Designing a minibinder against a bacterial YcfA-like protein

The starting design was a 94-residue helical minibinder with a long acidic tail. It laid its second and fourth helices against a bacterial YcfA-like protein, covering the end of a target helix, the neighbouring strands and their loops. Every structure and change in binding described here came from computer modelling of the complex, and none was measured.

Target sequence: MGRLSNISGKQTVKIFEKFGYAVDHQTGSHIILWHESKPILSVPNHKELAPGLLRSLIRQAEITVDEFLGNK

Starting design: QSAAEIFLNRLKELAKTEPKRAIARAIIKEAESMSPEAGLQLLKDLRRAMKEQKASKKLRNARRLARVVYEYKLRKRGYEVDDDDDDDDDDDDD

Predicted structure:
Amino acid sequence: MGRLSNISGKQTVKIFEKFGYAVDHQTGSHIILWHESKPILSVPNHKELAPGLLRSLIRQAEITVDEFLGNK
Amino acid sequence: QSAAEIFLNRLKELAKTEPKRAIARAIIKEAESMSPEAGLQLLKDLRRAMKEQKASKKLRNARRLARVVYEYKLRKRGYEVDDDDDDDDDDDDD
Repeated sequence: MGRLSNISGKQTVKIFEKFGYAVDHQTGSHIILWHESKPILSVPNHKELAPGLLRSLIRQAEITVDEFLGNK
Repeated sequence: QSAAEIFLNRLKELAKTEPKRAIARAIIKEAESMSPEAGLQLLKDLRRAMKEQKASKKLRNARRLARVVYEYKLRKRGYEVDDDDDDDDDDDDD
């Protein structure tokens, strides 16, 4: 079973906020996260995010999967 | 007139020409020019001043963005920062 399964968009946003991201706004079904020096993230507000998408967001945030999961 | 109210007046002028994210950066820069305790207090005082003066949603959101980022920076340096101040203030004029 993948380590990044059963993680919602809202949980993902809360986790990224612990890494310096802030909710900028919501556009349709996506929550836009801003960081002072890292790329903007677009997080779907779904009950479960695809693990591949989560891996991509984590990479863009320049953190590790372990760091992300450690802040659930 | 408090320091936060004076700062809010400067932010209102900035908001006439600058986007929300530029205002957020200005707030972060101001807080970082102070001690951690004073910077955190500035953000609290600014929230209160914005509420009392019914500041625009743009200004309120800029402060919220700045608070999240600034508190993250303090935590990264080892400071304990309470995160129970995460309100998204009233959406509009409710």

On the binder's second helix, K20 and R21 formed salt bridges with target D24, and K20 also hydrogen-bonded to that residue's backbone. Binder R21, A24 and R25 gathered around the indole ring of target W34. From the fourth helix, R64 hydrogen-bonded to the backbone of target V23, L65 lay against target A22 and W34, and V68 against A22. Further along, binder V69 met target W34 and E36, Y72 covered target K18, F19 and G20, and K73 paired with target E36. Mutations were all made in the binder, and each round was built on and compared with the current lead, initially this design.

Round 1 combined I28K and L65V, and predicted binding was reduced. Binder I28, on the second helix, had only grazed target W34 and E36, while L65 had rested on A22 and W34. The model could not place the variant reliably, so its new contacts were unknown. The shorter valine may have left a gap beside the indole, although the added lysine could also have been responsible.

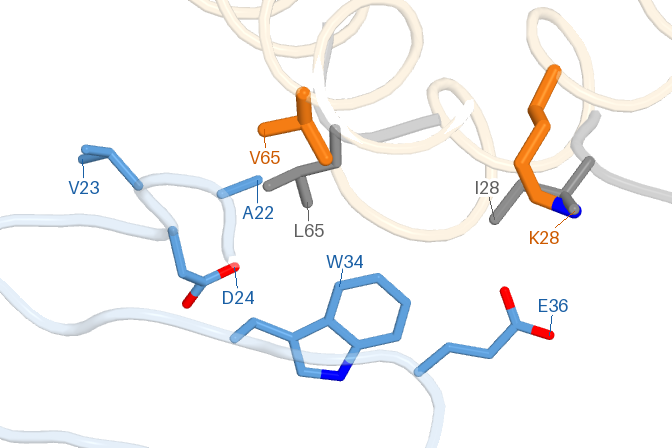
L65V and I28K near target A22, D24, W34 and E36, with old side chains in gray, new ones in orange and target residues in blue. These views use one predicted model apiece and draw its polar contacts as dashes; only those that persist from model to model count as bonds in the text.

In round 2, L65R, V68I and D83E together scored below the current lead. The first two altered the fourth-helix residues lying over target A22, adding a charge at one and bulk at the other. Binder D83, in the tail, had made no lasting contact. No dependable arrangement of the complex emerged, and the loss could not be assigned to any one mutation.

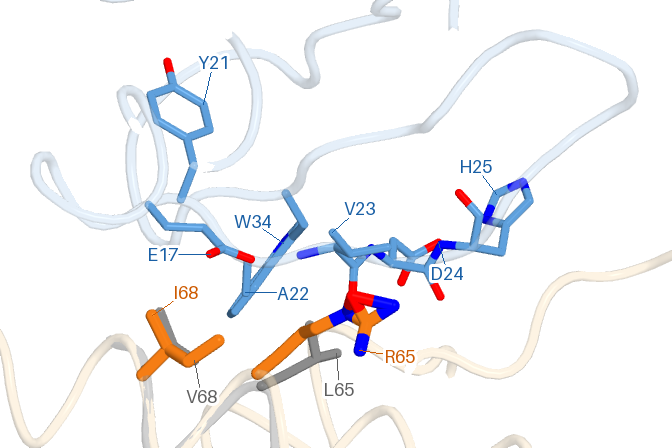
L65R and V68I beside target E17, A22, D24 and W34.

The round 3 set, K20R, R64E and Y72M, was predicted to be harmful. It changed the binder's links to target D24, the V23 backbone and the K18 to G20 patch all at once, and the binding mode became uncertain. Glutamate cannot donate a hydrogen bond as arginine does, and methionine lacks the broad face of tyrosine, so either was a plausible cause.

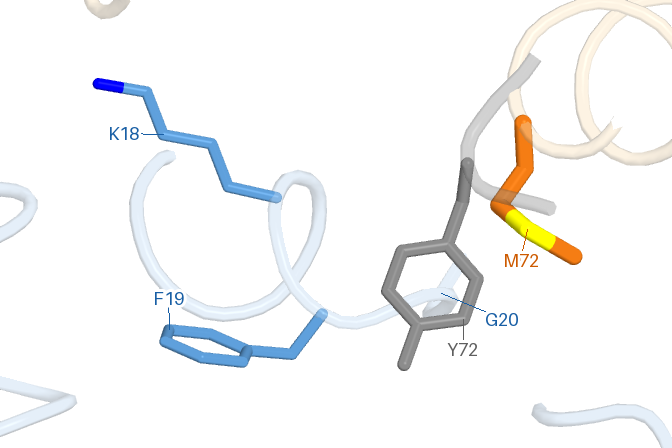
Y72M near target K18, F19 and G20, with the variant laid onto the earlier design's pose.

Round 4 introduced A24L and V68S, which were predicted to destabilize the complex. Binder A24 had sat against target W34, and V68 against target A22. With no trustworthy structure for the variant, the likeliest explanations were that leucine crowded the indole or that the small, polar serine gave up useful hydrophobic contact.

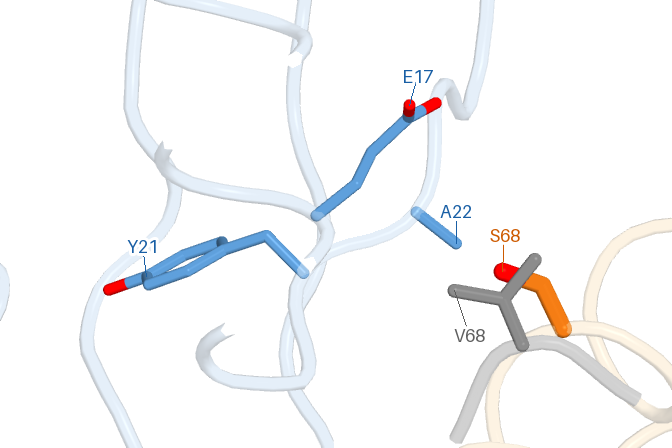
V68S beside target E17, Y21 and A22.

With K20R and R25E in round 5, predicted binding fell. Binder K20 had engaged target D24, and R25 had leaned on target W34, but the variant found no well-defined position. K20R preserved a positive charge, whereas R25E put a negative one on a helix facing target D24 and E36. Repulsion was a reasonable suspicion, though neither mutation was tested alone.

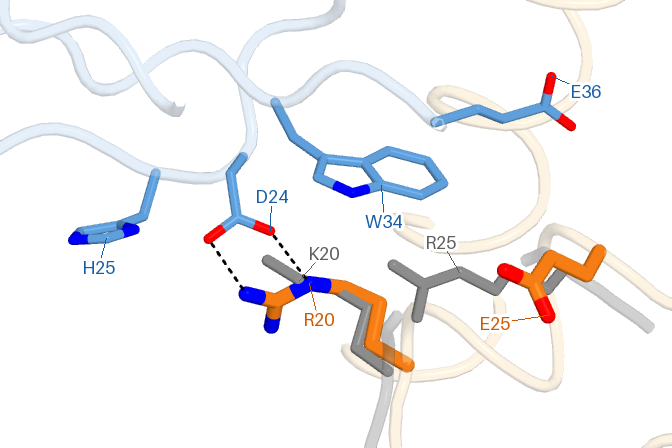
K20R and R25E near target D24, H25, W34 and E36.

Round 6 brought R25Y, I28S and V69R, and the variant scored below the current lead. All three binder positions had bordered target W34, with I28 and V69 also reaching E36. The model gave no reliable complex. A rigid ring at 25 or a long arginine at 69 may have fitted poorly around the indole, and serine at 28 would have offered less nonpolar surface.

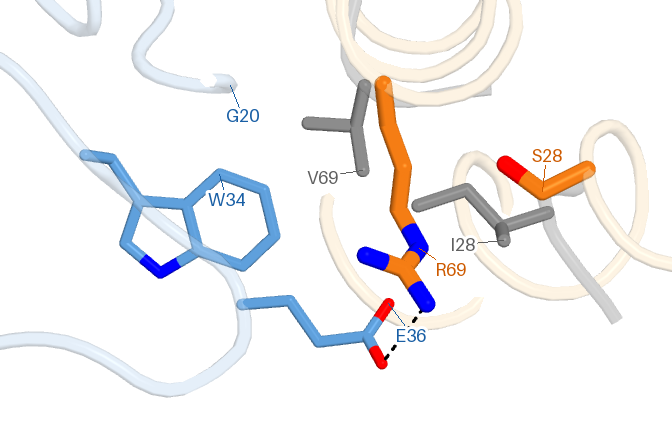
V69R and I28S around target G20, W34 and E36.

Round 7 paired V68I with V69A, and predicted binding was greatly improved. Binder I68 kept the contact with target A22, while A69 only brushed W34 and E36, where valine had pressed against them. Binder I28 and K73 gained close contact with target E36, as A24 drew away from target W34 and Y72 from target K18. This suggested that less bulk at 69 and more at 68 let the helices settle differently, though the two contributions were not separated. Both mutations were carried forward.

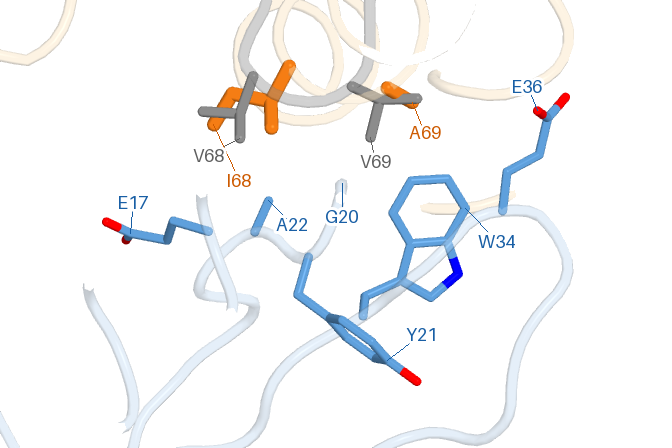
V68I and V69A facing target G20, A22, W34 and E36.

In round 8, L65Q and K73R were predicted to be strongly harmful. Binder L65 had covered target A22 and W34, and K73 had both touched and formed a salt bridge with target E36. The variant could not be positioned with any certainty. Glutamine may have been a poor cover for that nonpolar patch, or the larger head of arginine may have upset the fit at E36.

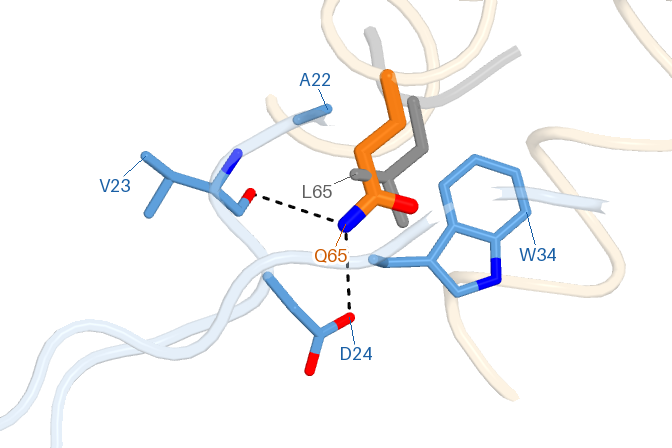
L65Q next to target A22, V23, D24 and W34.

The mutations of round 9, R21H, D88E and D90E, improved predicted binding. Binder H21 replaced the arginine's salt bridge to target D24 with a hydrogen bond and stayed against W34, a double role that suits a compact polar ring. Binder A24 regained target W34, while K20 lost its hydrogen bond to the D24 backbone and L65 left target A22. The tail positions had no persistent contacts before or after, making histidine the likeliest contributor, though it was not isolated. This variant became the current lead.

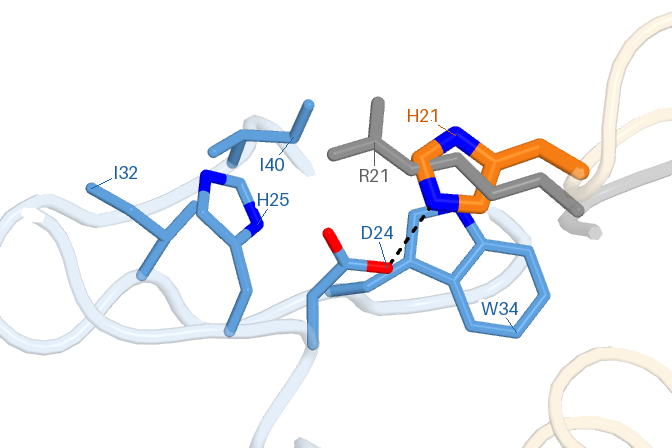
R21H among target D24, H25, I32, W34 and I40.

Round 10 tried E52K, L65R and D93G, and predicted binding was sharply reduced. Of these binder residues, only L65 had been at the interface, now against target D24 and W34. E52 lay on the third helix and D93 near the end of the tail. The model did not settle on a complex, leaving it open whether the direct change or a remote one mattered.

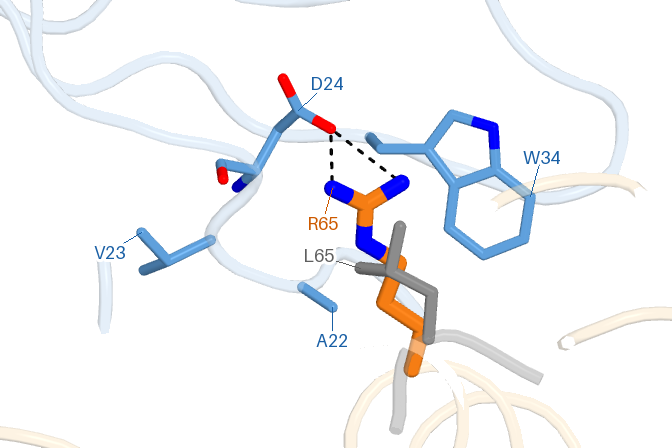
L65R near target A22, V23, D24 and W34.

In round 11, A31L, E32S and L65R scored far below the current lead. Binder A31 and E32, on the second helix, had no regular contact with the target, so L65R was again the only change to a contacting residue. No credible placement was obtained. The helix mutations might have affected the binder's own fold, but the contacts could not show this.

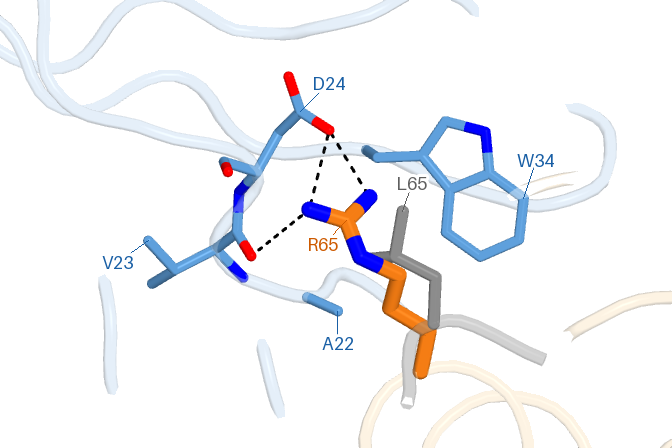
L65R with target A22, V23, D24 and W34 around it.

Round 12 combined E32S, E52K and L65R, which were predicted to destabilize the complex severely. Besides replacing the leucine over target D24 and W34, this removed two binder glutamates away from the interface. The binding mode was again unresolved, and since each mutation had already appeared in a lower-scoring combination, none could be singled out.

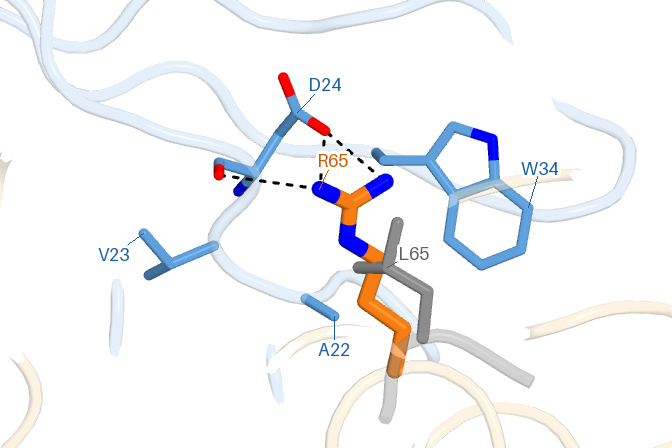
L65R beside target A22, V23, D24 and W34.

Round 13 joined K29R, L42F and L65R, and the result scored above the current lead. Binder R65 lay across target A22 and W34, hydrogen-bonded to the D24 backbone and formed a salt bridge with its side chain. Arginine suited this spot chemically, with a hydrocarbon stem for the nonpolar patch and a charged tip for the aspartate. Binder I68 also reached target E17 and G20, and Y72 reached target H35, while R25 left target W34.

Neither R29 on the second helix nor F42 on the third held a contact with the target, and nor had the residues they replaced. Since L65R had also been in four lower-scoring variants, its effect apparently depended on its company. Either these two partners supported it or the earlier ones did harm. All three mutations were kept.

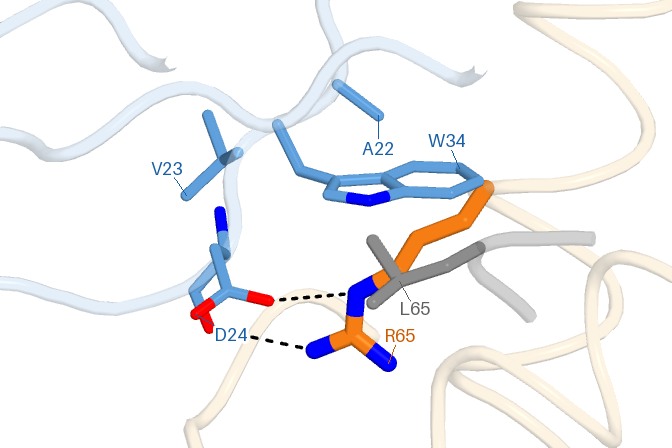
L65R facing target A22, V23, D24 and W34.

After R64V, Y72W and D91F in round 14, predicted binding was essentially unchanged. Binder V64 lost the arginine's hydrogen bond to the target V23 backbone, but R65 picked one up there, and F91 in the tail came to rest on V23. W72 covered target F19, G20 and H35 just as tyrosine had. The site seemed to accept either aromatic ring, although gains and losses may have cancelled. The current lead was retained.

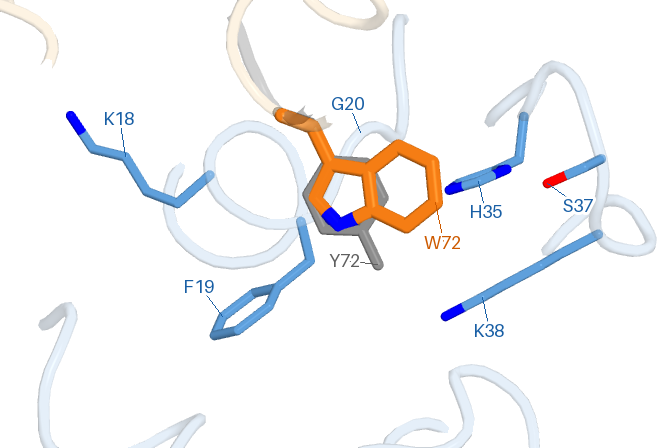
Y72W over target F19, G20 and H35.

Round 15 made A24V, R25L and E88V, and predicted binding dropped steeply. In the current lead, binder A24 touched target W34, R25 hydrogen-bonded to the backbone of target E36, and E88 formed a salt bridge with target K14. The variant had no reliable bound structure. Its new side chains could make neither polar interaction, and valine at 24 may have crowded the indole, as was suspected for leucine.

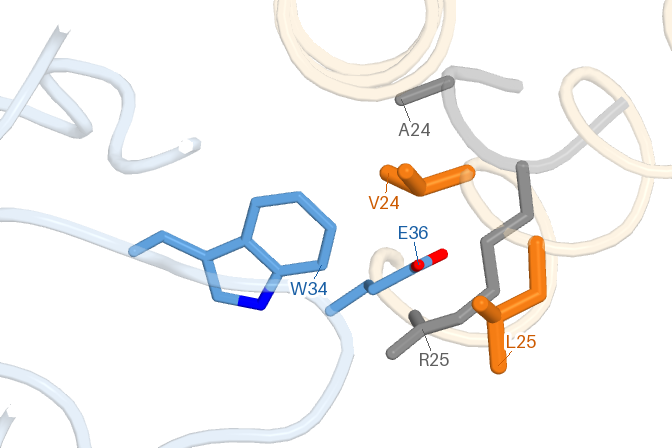
R25L and A24V beside target W34 and E36.

The round 16 pair, D86E and D92N, was predicted to be helpful. One lengthened an acidic side chain in the binder's tail and the other removed a charge. Neither position held a contact with the target before or after, so the contacts did not explain the gain. Both mutations were adopted.

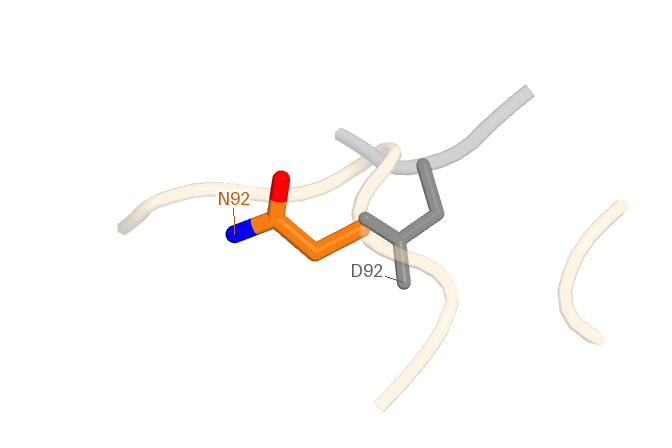
D92N, with no target residue close enough to be drawn.

In round 17, I28V and D91E greatly reduced predicted binding. Binder I28 had rested against target E36, while D91 had no stable contact, and the variant could not be placed with confidence. Losing a methyl group at 28 may have loosened the fit, although the accompanying tail mutation left that unproven.

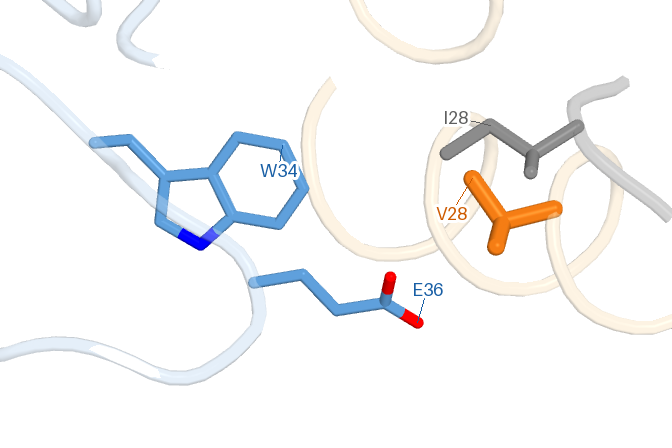
I28V near target W34 and E36.

The best design overall came from round 16. It carried R21H, K29R, L42F, L65R, V68I, V69A, D86E, D88E, D90E and D92N, had a confidently modelled interface, and scored far above the starting design.

Final design: QSAAEIFLNRLKELAKTEPKHAIARAIIREAESMSPEAGLQFLKDLRRAMKEQKASKKLRNARRRARIAYEYKLRKRGYEVDDDDEDEDEDNDD

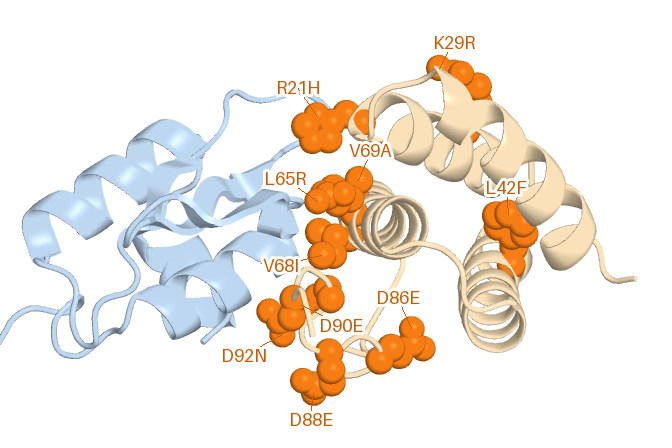
The whole final complex, with the target in pale blue, the binder in pale orange and the side chains that differ from the start as orange spheres.

Taken together, the predictions favored a close fit around target W34, flanked by polar partners for target D24 and E36. On the binder's second helix, that meant lysine at 20 for D24, histidine at 21 for both D24 and W34, a small alanine at 24 against the indole, and arginine at 25 and isoleucine at 28 for E36. On the fourth helix, they favored arginine at 65, in a suitable background, to span target A22, W34 and D24, with a hydrogen-bond donor at 64 or 65 for the V23 backbone. They also favored isoleucine at 68 over target E17, G20 and A22, alanine at 69, an aromatic ring at 72 over target F19, G20 and H35, and lysine at 73 for E36.

The predictions argued against extra bulk at binder positions 24 and 69, smaller side chains at 28 and 68, valine or glutamine at 65, acidic residues at 25 or 64, and replacing R25 generally. Each of these was seen only alongside other mutations, so they remained cautions to be tested singly.